Mutating a minibinder against an AbiEi family antitoxin protein

The target is a protein containing an AbiEi family antitoxin domain, from a type IV toxin-antitoxin system. The site is built mostly from loops, with some helix and strand, and mixes exposed hydrophobic side chains with charged and polar groups. The binder is a helical protein of 77 residues.

Target sequence: MNYKQLIKERIDNFKRDYVFIISDFYDITGYETIKSTINRLEKEGYIKRILPGLFYKPFYVELINEYSIPSPLDVAKGIARKYNWSIAPSGDTALNILGLSNQVVVKYIFISNGRYASFKYDNFEIDFKKVNNKDINDKSYLSALIIQALKTIGKRNITKRQIEYLNKKFSESEKNLLMKECKTTSAWTYEIIRQICQEKYV

Starting binder: MSKKAFIEFLKDLVEKLIKEGLITTRIQKAIFVLRLIRKFAKNGMLEKLKLAFQNMEDEEMREIGIEALKKYEEKIQ

This is the structural model for those sequences.
């Protein structure tokens, strides 16, 4: 069994949009063998590097004669795993992910328990803003995302249509998680979350 | 390529990429839209691209595409 084949097989089993890092292979072999294998796969064109230590499996888009580039969200998740940060989208990024805005942007903003950092690739920028651990470590990704989206919209600007949209978007299990985890946010934010999580009449 | 052929080709390509898990999130769709606009602005094909977005079956691709083209056209005024 050759380590190159094992690593390639794992890469092929990732979700097609996954941005991976060297530590994703530590159960197969040691750091130096993984790094050497990754470098060979990159040279062969089997994978591409998007930032130092971050890789993805590209696909070719014939219509534009270009290889794919991973989304800023997928890259940010890879960065978070590389540095062992907890992250959640913030600002307009949070709105875009939830479908509350269709605006296309090139700057993507995340809160983090790590450090302030800025990363650039292609024409995109990924900014991490350090926040207190209680704002991120005590909450799942979904709960942190919703809280950041509501804060971005603002108390006075939240509409019934937005609440109804989110009510329809989330599953029962997601709503249960939100109700459990979001009690510690501000009173007005939690009240909106309660409305989002209400059962509809049948 | 004719307008009709372009519209159908882009529609089929988007459907394939979504089925394969390559552009399924809103952000993945947004950056794909941005790359399409950048490419076809240089080729003078934005009218065809606008028609293709208008005829897109995927609601997110249609909405994001139309909004992005509107913003691009306003910017170049």
């Amino acid at each position: 069994m050759n380590y190159k084949q094992l690593i390639k097989e794992r890469i092929d089993n990732f979700k097609r949009d996954y941005v991976f890092i060297i530590s994703d292979f530590y159960d197969i072999t040691g750091y130096e063998t993984i790094k050497s294998t990754i470098n060979r796969l990159e040279k062969e064109g089997y994978i591409k590097r998007i930032l130092p230590g971050l890789f993805y499996k590209p696909f070719y888009v014939e219509l534009i004669n270009e290889y794919s580039i991973p989304s800023p969200l997928d890259v940010a998740k890879g960065i978070a795993r590389k540095y062992n940060w907890s992250i959640a989208p913030s600002g307009d990024t949070a709105l875009n992910i939830l479908g509350l805005s269709n605006q296309v942007v090139v700057k993507y903003i995340f809160i983090s328990n790590g450090r302030y950092a800025s990363f650039k690739y292609d024409n995109f920028e990924i900014d991490f803003k350090k926040v207190n651990n209680k704002d991120i470590n005590d909450k799942s990704y979904l709960s942190a995302l919703i809280i950041q989206a509501l804060k971005t919209i603002g108390k006075r600007n939240i509409t019934k249509r937005q609440i109804e949209y989110l009510n329809k978007k989330f599953s029962e299990s997601e709503k249960n998680l939100l109700m459990k985890e979001c009690k510690t946010t501000s009173a007005w934010t939690y009240e909106i979350i309660r409305q989002i999580c209400q059962e509809k009449y049948v | 390529m004719s307008k009709k052929a372009f519209i159908e080709f882009l529609k089929d390509l988007v459907e394939k990429l979504i089925k394969e898990g390559l552009i399924t999130t809103r952000i993945q769709k947004a950056i794909f839209v941005l790359r399409l606009i950048r490419k076809f602005a240089k080729n003078g094909m934005l009218e065809k691209l606008k028609l293709a977005f208008q005829n897109m079956e995927d609601e997110e691709m249609r909405e994001i595409g139309i909004e992005a083209l509107k913003k691009y056209e306003e910017k170049i005024q």

All the structures and binding changes here come from computation, and none has been observed experimentally. Each variant is made from, and compared with, the best design so far, which we call the reference. Mutations are always in the binder.

We begin with Glu20 to Arg and Ile27 to Glu. Glu20, in the first helix, forms a salt bridge with the target's Arg16, while Ile27, in the second, rests against target Ile97 and Tyr108. Swapping in the pair is predicted to leave a far weaker binder, and no reliable bound structure emerges. Either could be responsible, since one would face arginine with arginine and the other would put a charge against a hydrophobic patch. The starting design remains the reference.

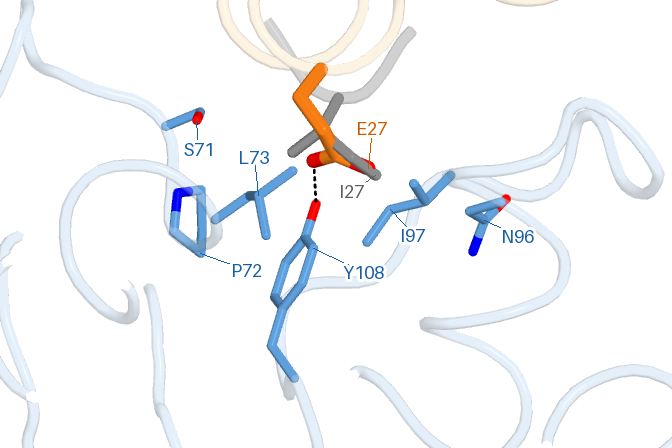
Ile27 to Glu near target Ile97 and Tyr108, with the old side chain in gray, the new one in orange and target residues in blue. Throughout, dashed lines are the polar contacts of just the one model drawn; the description keeps to bonds found in a majority of the models.

Lys71 to Gln changes a fourth-helix residue that has no consistent contact with the target. With it, the predicted verdict for binding is improvement. The glutamine lies against target Gln103 and hydrogen bonds to the backbone of target Val104, although binder Ala30 loosens its contact with that valine. A neutral amide seems better suited than a long, mobile lysine to pairing with this exposed backbone. This variant becomes the reference.

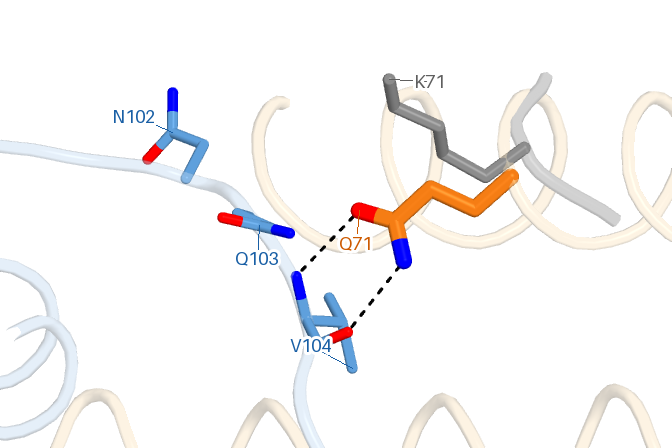
Lys71 to Gln with target Asn102, Gln103 and Val104.

Next come Ala30 to Val and Glu67 to Gly. Ala30, in the second helix, just grazes target Val104, and Glu67, in the fourth, leans on target Asn102. We'd expect binding to be much weaker than the reference's. Val30 only brushes target Val104 and Tyr108, Gly67 makes no lasting contact, and a few new contacts elsewhere do not compensate. Glycine may destabilize its helix and the branched valine may fit poorly, but we cannot separate the two.

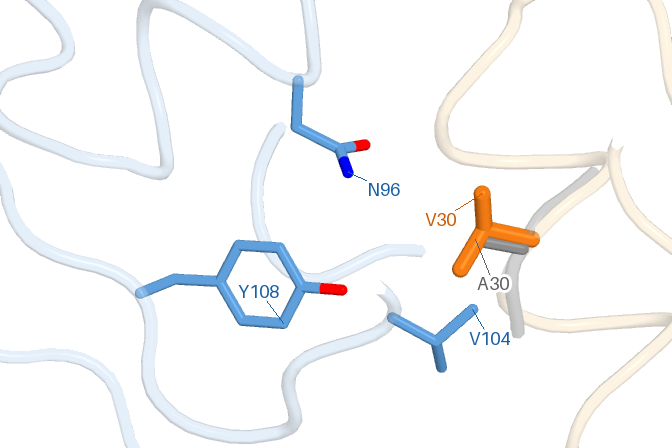
Ala30 to Val with target Asn96, Val104 and Tyr108.

Gln28 to Asn and Leu34 to Val shorten two side chains in the second helix. Gln28 hydrogen bonds to target Asp17 and Asp74, and Leu34 sits against target Val104 and Phe124. Set against the reference, this variant is a weaker binder in the model. Asn28 bonds to target Ser71 instead of the aspartates, while Val34 loses the phenylalanine and scarcely meets the target's valine. Lost reach at either position could explain the decline.

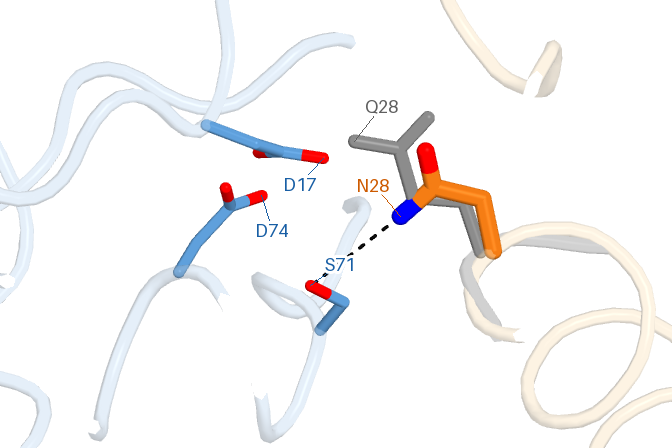
Gln28 to Asn with target Asp17, Ser71 and Asp74.

Arg35 to Lys keeps a positive charge in the second helix. The arginine lies along target Ile64, Glu66 and Ile69, forming a salt bridge with the glutamate and a hydrogen bond to the backbone of target Tyr67. Given this mutation, the binder is expected to bind worse. Lysine retains the isoleucine contacts and the salt bridge, and even adds a bridge to target Asp122, but the backbone bond is gone. Charge alone appears insufficient, probably because arginine's broad guanidinium group can serve several partners in a fixed geometry.

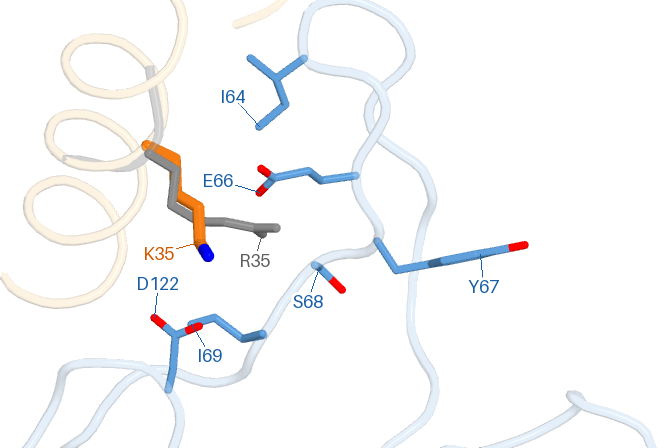
Arg35 to Lys with target Ile64, Glu66, Tyr67, Ile69 and Asp122.

Thr24 to Arg alters the loop before the second helix, where threonine only skims target Asp17. There is reason to expect binding that is neither stronger nor weaker. Arginine does form a salt bridge with that aspartate, but a pair at the rim may gain little over its interactions with water. We keep the threonine.

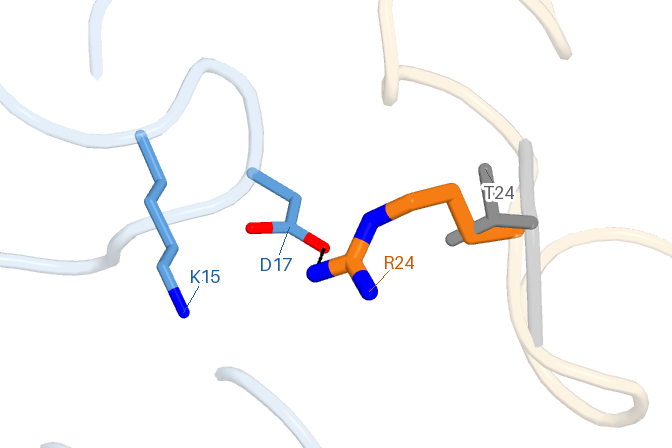
Thr24 to Arg with target Lys15 and Asp17.

Leu13 to Phe and Ile64 to His introduce two rings. The binder's Leu13, in the first helix, contacts target Leu63, and its Ile64, in the fourth, lightly touches target Asn102 and Val104. Swapping these in is predicted to leave an equally good binder. Phe13 adds target Val61, and His64 settles against both existing neighbors and hydrogen bonds to target Asn96. Binder Gln28 loses its bond to target Asp17, so gains and losses may cancel. Neither mutation is kept.

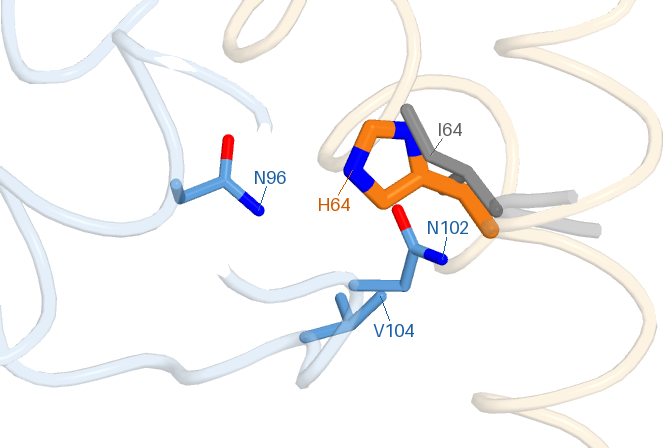
Ile64 to His with target Asn96, Asn102 and Val104.

Ile27 to Ala is paired with Lys48 to Glu. Ile27 covers target Ile97 and Tyr108, while Lys48, in the third helix, has no regular partner on the target. The computed verdict is essentially no change. Ala27 touches target Leu73 instead, Glu48 stays out of the interface, and several contacts shift elsewhere. Isoleucine's bulk seems dispensable, perhaps because a small nonpolar residue can settle differently on the same patch. The reference stands.

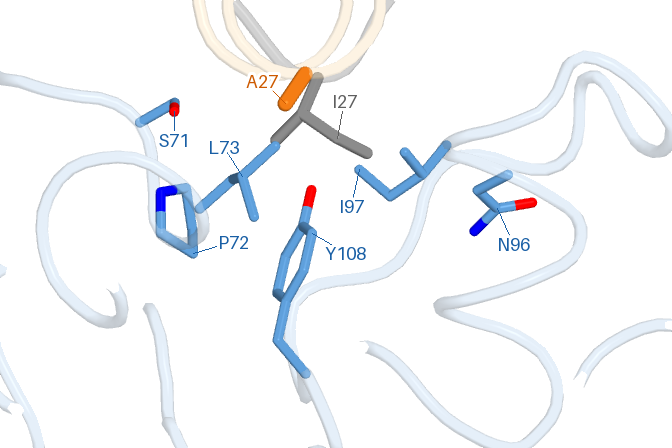
Ile27 to Ala with target Leu73, Ile97 and Tyr108.

Leu36 to Val trims a second-helix residue in marginal contact with target Leu63 and Ile64. We'd expect binding on par with the reference's. Valine touches the same pair just as lightly, suggesting that little depends on the side chain's length here. Leucine stays.

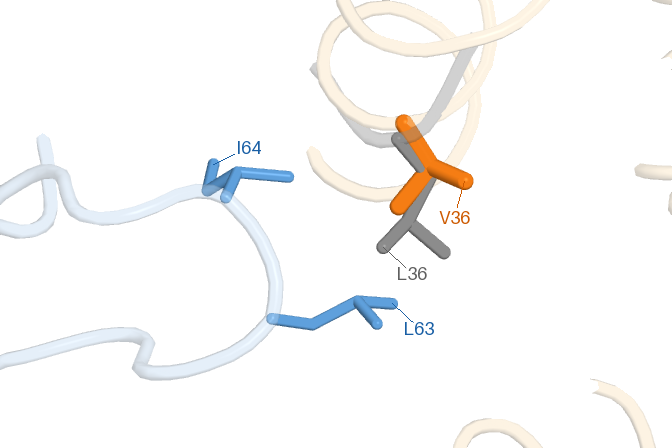
Leu36 to Val with target Leu63 and Ile64.

Arg26 to Ala and Arg38 to Phe replace two charges in the second helix. Arg26 lies against target Gly99 and hydrogen bonds to target Asn102 and the backbone of Asn96, and Arg38 forms a salt bridge with target Asp122. Against the reference, this variant is predicted to be a far weaker binder, with no dependable placement on the target. Neither replacement side chain can make those polar bonds, which probably matters, though we cannot apportion the loss.

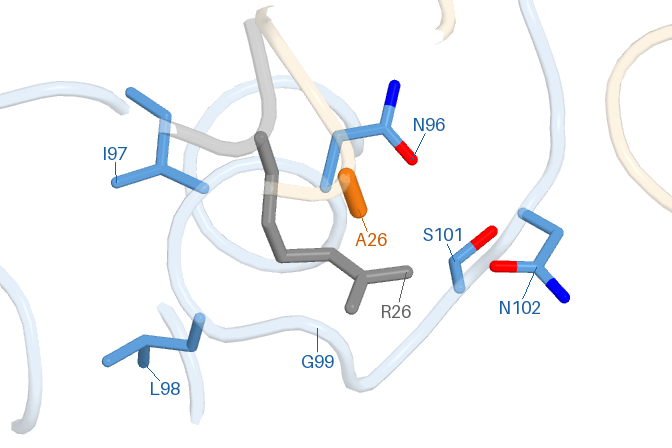
Arg26 to Ala with target Asn96, Gly99 and Asn102.

Leu17 to Val affects the first helix, where leucine presses against target Phe59. With this mutation, the model suggests the binder will bind worse. Valine still meets the ring, so the contacts offer no simple explanation. Its branching close to the backbone suits helices less well and may shift the binder, which would fit the loss of binder Phe9's contact with target Leu63 and binder Gln28's bond to target Asp17.

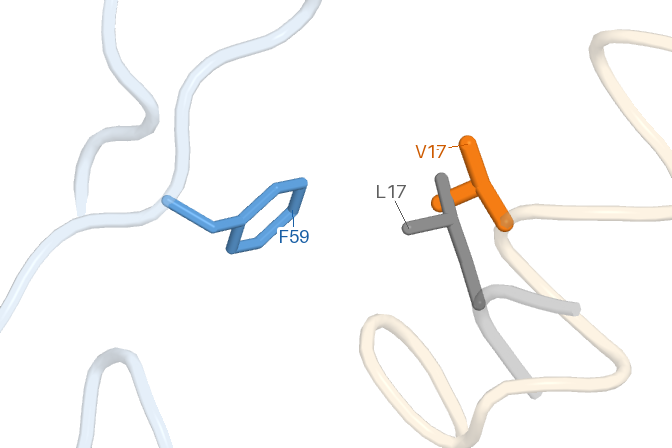
Leu17 to Val with target Phe59.

Arg26 to Glu, made alone, reverses the charge on the residue that reaches target Asn96, Gly99 and Asn102. There is reason to expect much weaker binding, and the model cannot place this binder with any certainty. Arginine presumably donates its hydrogen bond to a backbone carbonyl of the target, whereas glutamate would offer only more oxygen acceptors. Here the loss can be assigned to position 26 itself.

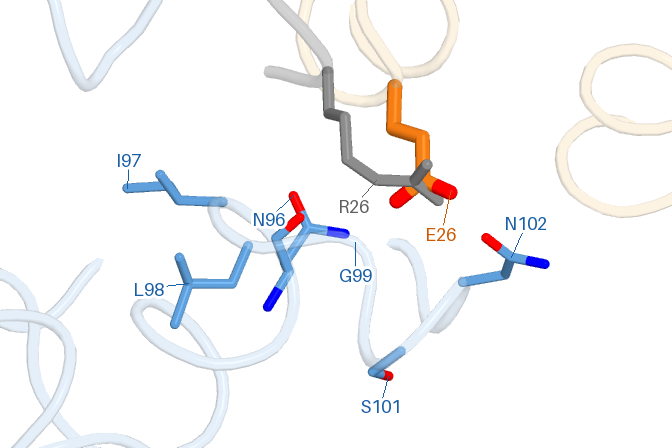
Arg26 to Glu with target Asn96, Gly99, Ser101 and Asn102.

Leu22 to Trp enlarges a residue in the loop after the first helix, which nestles against target Arg16 and Phe59. Swapping in tryptophan is predicted to leave a weaker binder. It keeps both partners, and binder Glu20 gains a backbone hydrogen bond with that arginine, so the contacts do not account for the result. The rigid double ring may simply be awkward to accommodate.

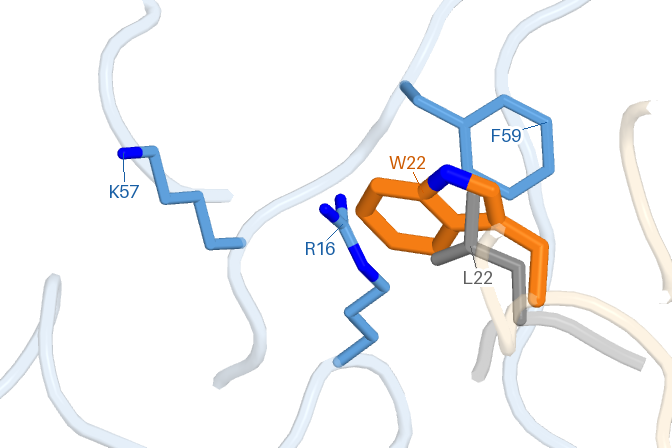
Leu22 to Trp with target Arg16, Lys57 and Phe59.

Phe9 to Tyr comes with Ile27 to Pro. Phe9, in the first helix, contacts target Leu63, and Ile27 lies on target Ile97 and Tyr108. The predicted verdict for the pair is improvement. Tyr9 keeps its partner, while Pro27 holds both of its own and adds target Leu73. Binder Phe6 and Leu36 also close in on target Leu63, although binder Arg26 gives up its bond to target Asn102. Proline is often comfortable near the start of a helix, and its compact ring may suit this patch, but the tyrosine could equally contribute. Both mutations enter the new reference.

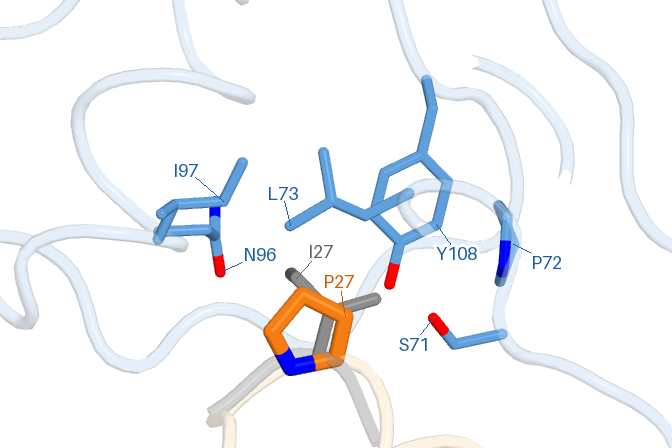
Ile27 to Pro with target Leu73, Ile97 and Tyr108.

Leu22 to Lys and Gln28 to Glu introduce opposite charges. Leu22 contacts target Arg16 and Phe59, and Gln28 hydrogen bonds to target Asp17 and Asp74. We'd expect binding about level with the reference's. Lys22 keeps both contacts, probably through its hydrocarbon stem. Glu28 forms a salt bridge with target Lys15 but sits near the like charge of target Asp74, and those effects may offset each other. Neither mutation is carried forward.

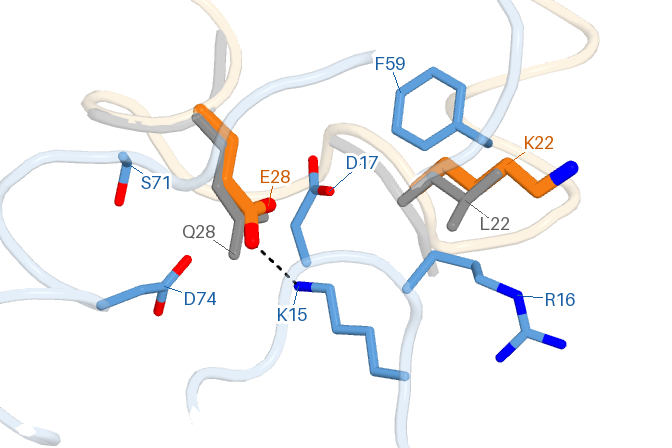
Gln28 to Glu and Leu22 to Lys with target Lys15, Arg16, Asp17, Phe59 and Asp74.

Arg26 to Glu is now combined with Lys39 to Glu, also in the second helix. In this reference, Arg26 bonds to the backbone of target Asn96 and touches target Gly99, while Lys39 rests on target Ile64. The variant is computed to be a far weaker binder than the reference, and it yields no trustworthy complex. Glu26 alone was enough to do this earlier, so we learn little about position 39.

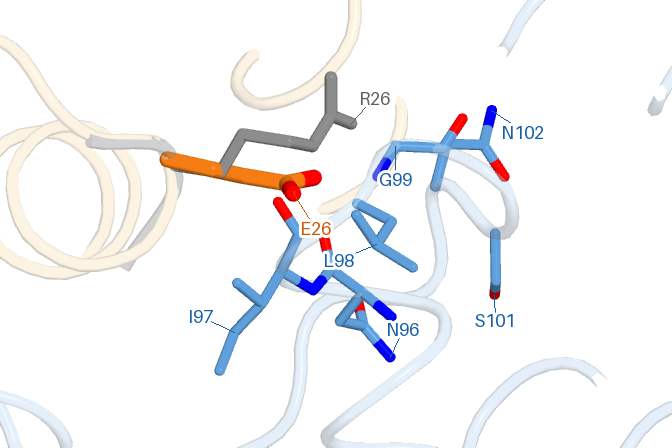
Arg26 to Glu, with the variant laid onto the earlier design's pose, near target Asn96, Gly99 and Asn102.

Leu22 to Gly removes the side chain lying against target Arg16 and Phe59. Given this mutation, the binder is predicted to bind worse. Glycine makes no sustained contact, and the first helix rearranges its contacts, with binder Leu17 leaving target Phe59 and binder Phe6 and Tyr9 leaving target Leu63. Taken with the tryptophan and lysine variants, this suggests that position 22 needs a moderately sized side chain with some hydrocarbon length.

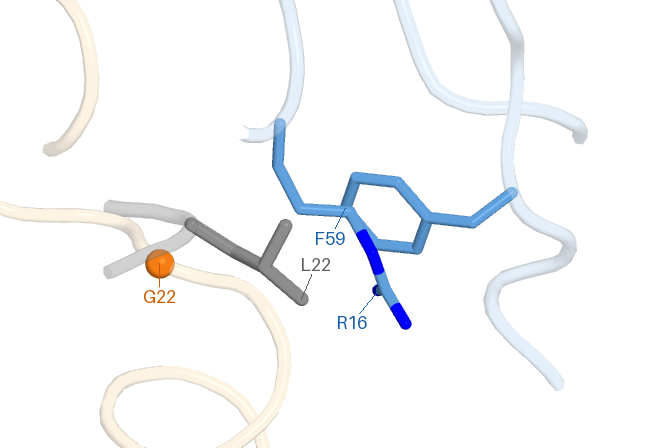
Leu22 to Gly with target Arg16 and Phe59.

The best design overall carries Phe9 to Tyr, Ile27 to Pro and Lys71 to Gln. It is predicted to bind far better than the starting design, and its modelled interface is a confident one.

Final binder: MSKKAFIEYLKDLVEKLIKEGLITTRPQKAIFVLRLIRKFAKNGMLEKLKLAFQNMEDEEMREIGIEALKQYEEKIQ

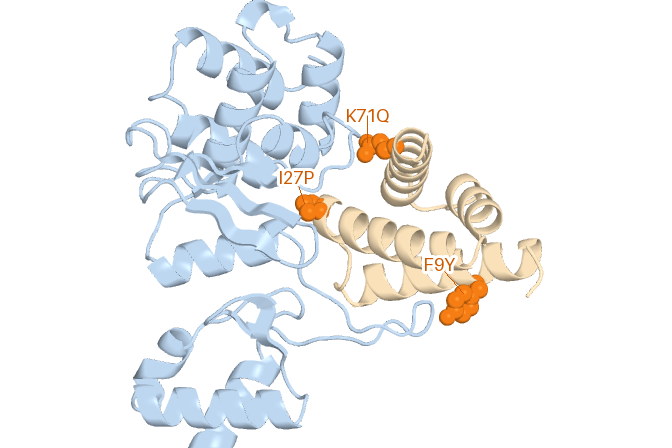
The whole final complex, with the target in pale blue, the binder in pale orange and side chains that differ from the start as orange spheres.

For this target, the predictions favor a binder whose second helix carries much of the interface. They favor arginine at positions 26 and 35, bonding to the target backbone at Asn96 and Tyr67, and glutamine at 71 to bond to the backbone of target Val104. Position 27 suits a nonpolar residue against target Leu73, Ile97 and Tyr108, with proline doing best in the company of Tyr9. Leucines at 17 and 22 cover target Phe59, while the binder's Phe6, Tyr9, Leu13, Leu36 and Phe40 surround target Leu63. Leu34, Arg38, Glu67 and a side chain of glutamine's length at 28 look worth keeping, though each was changed only alongside another mutation.

The predictions argue most strongly against an acidic residue at binder position 26, and also against lysine at 35, valine at 17, and tryptophan or glycine at 22. Less certainly, they warn against combining a positive charge at 20 with a negative one at 27, or valine at 30 with glycine at 67. An extra salt bridge or a longer set of contacts does not by itself bring a predicted gain.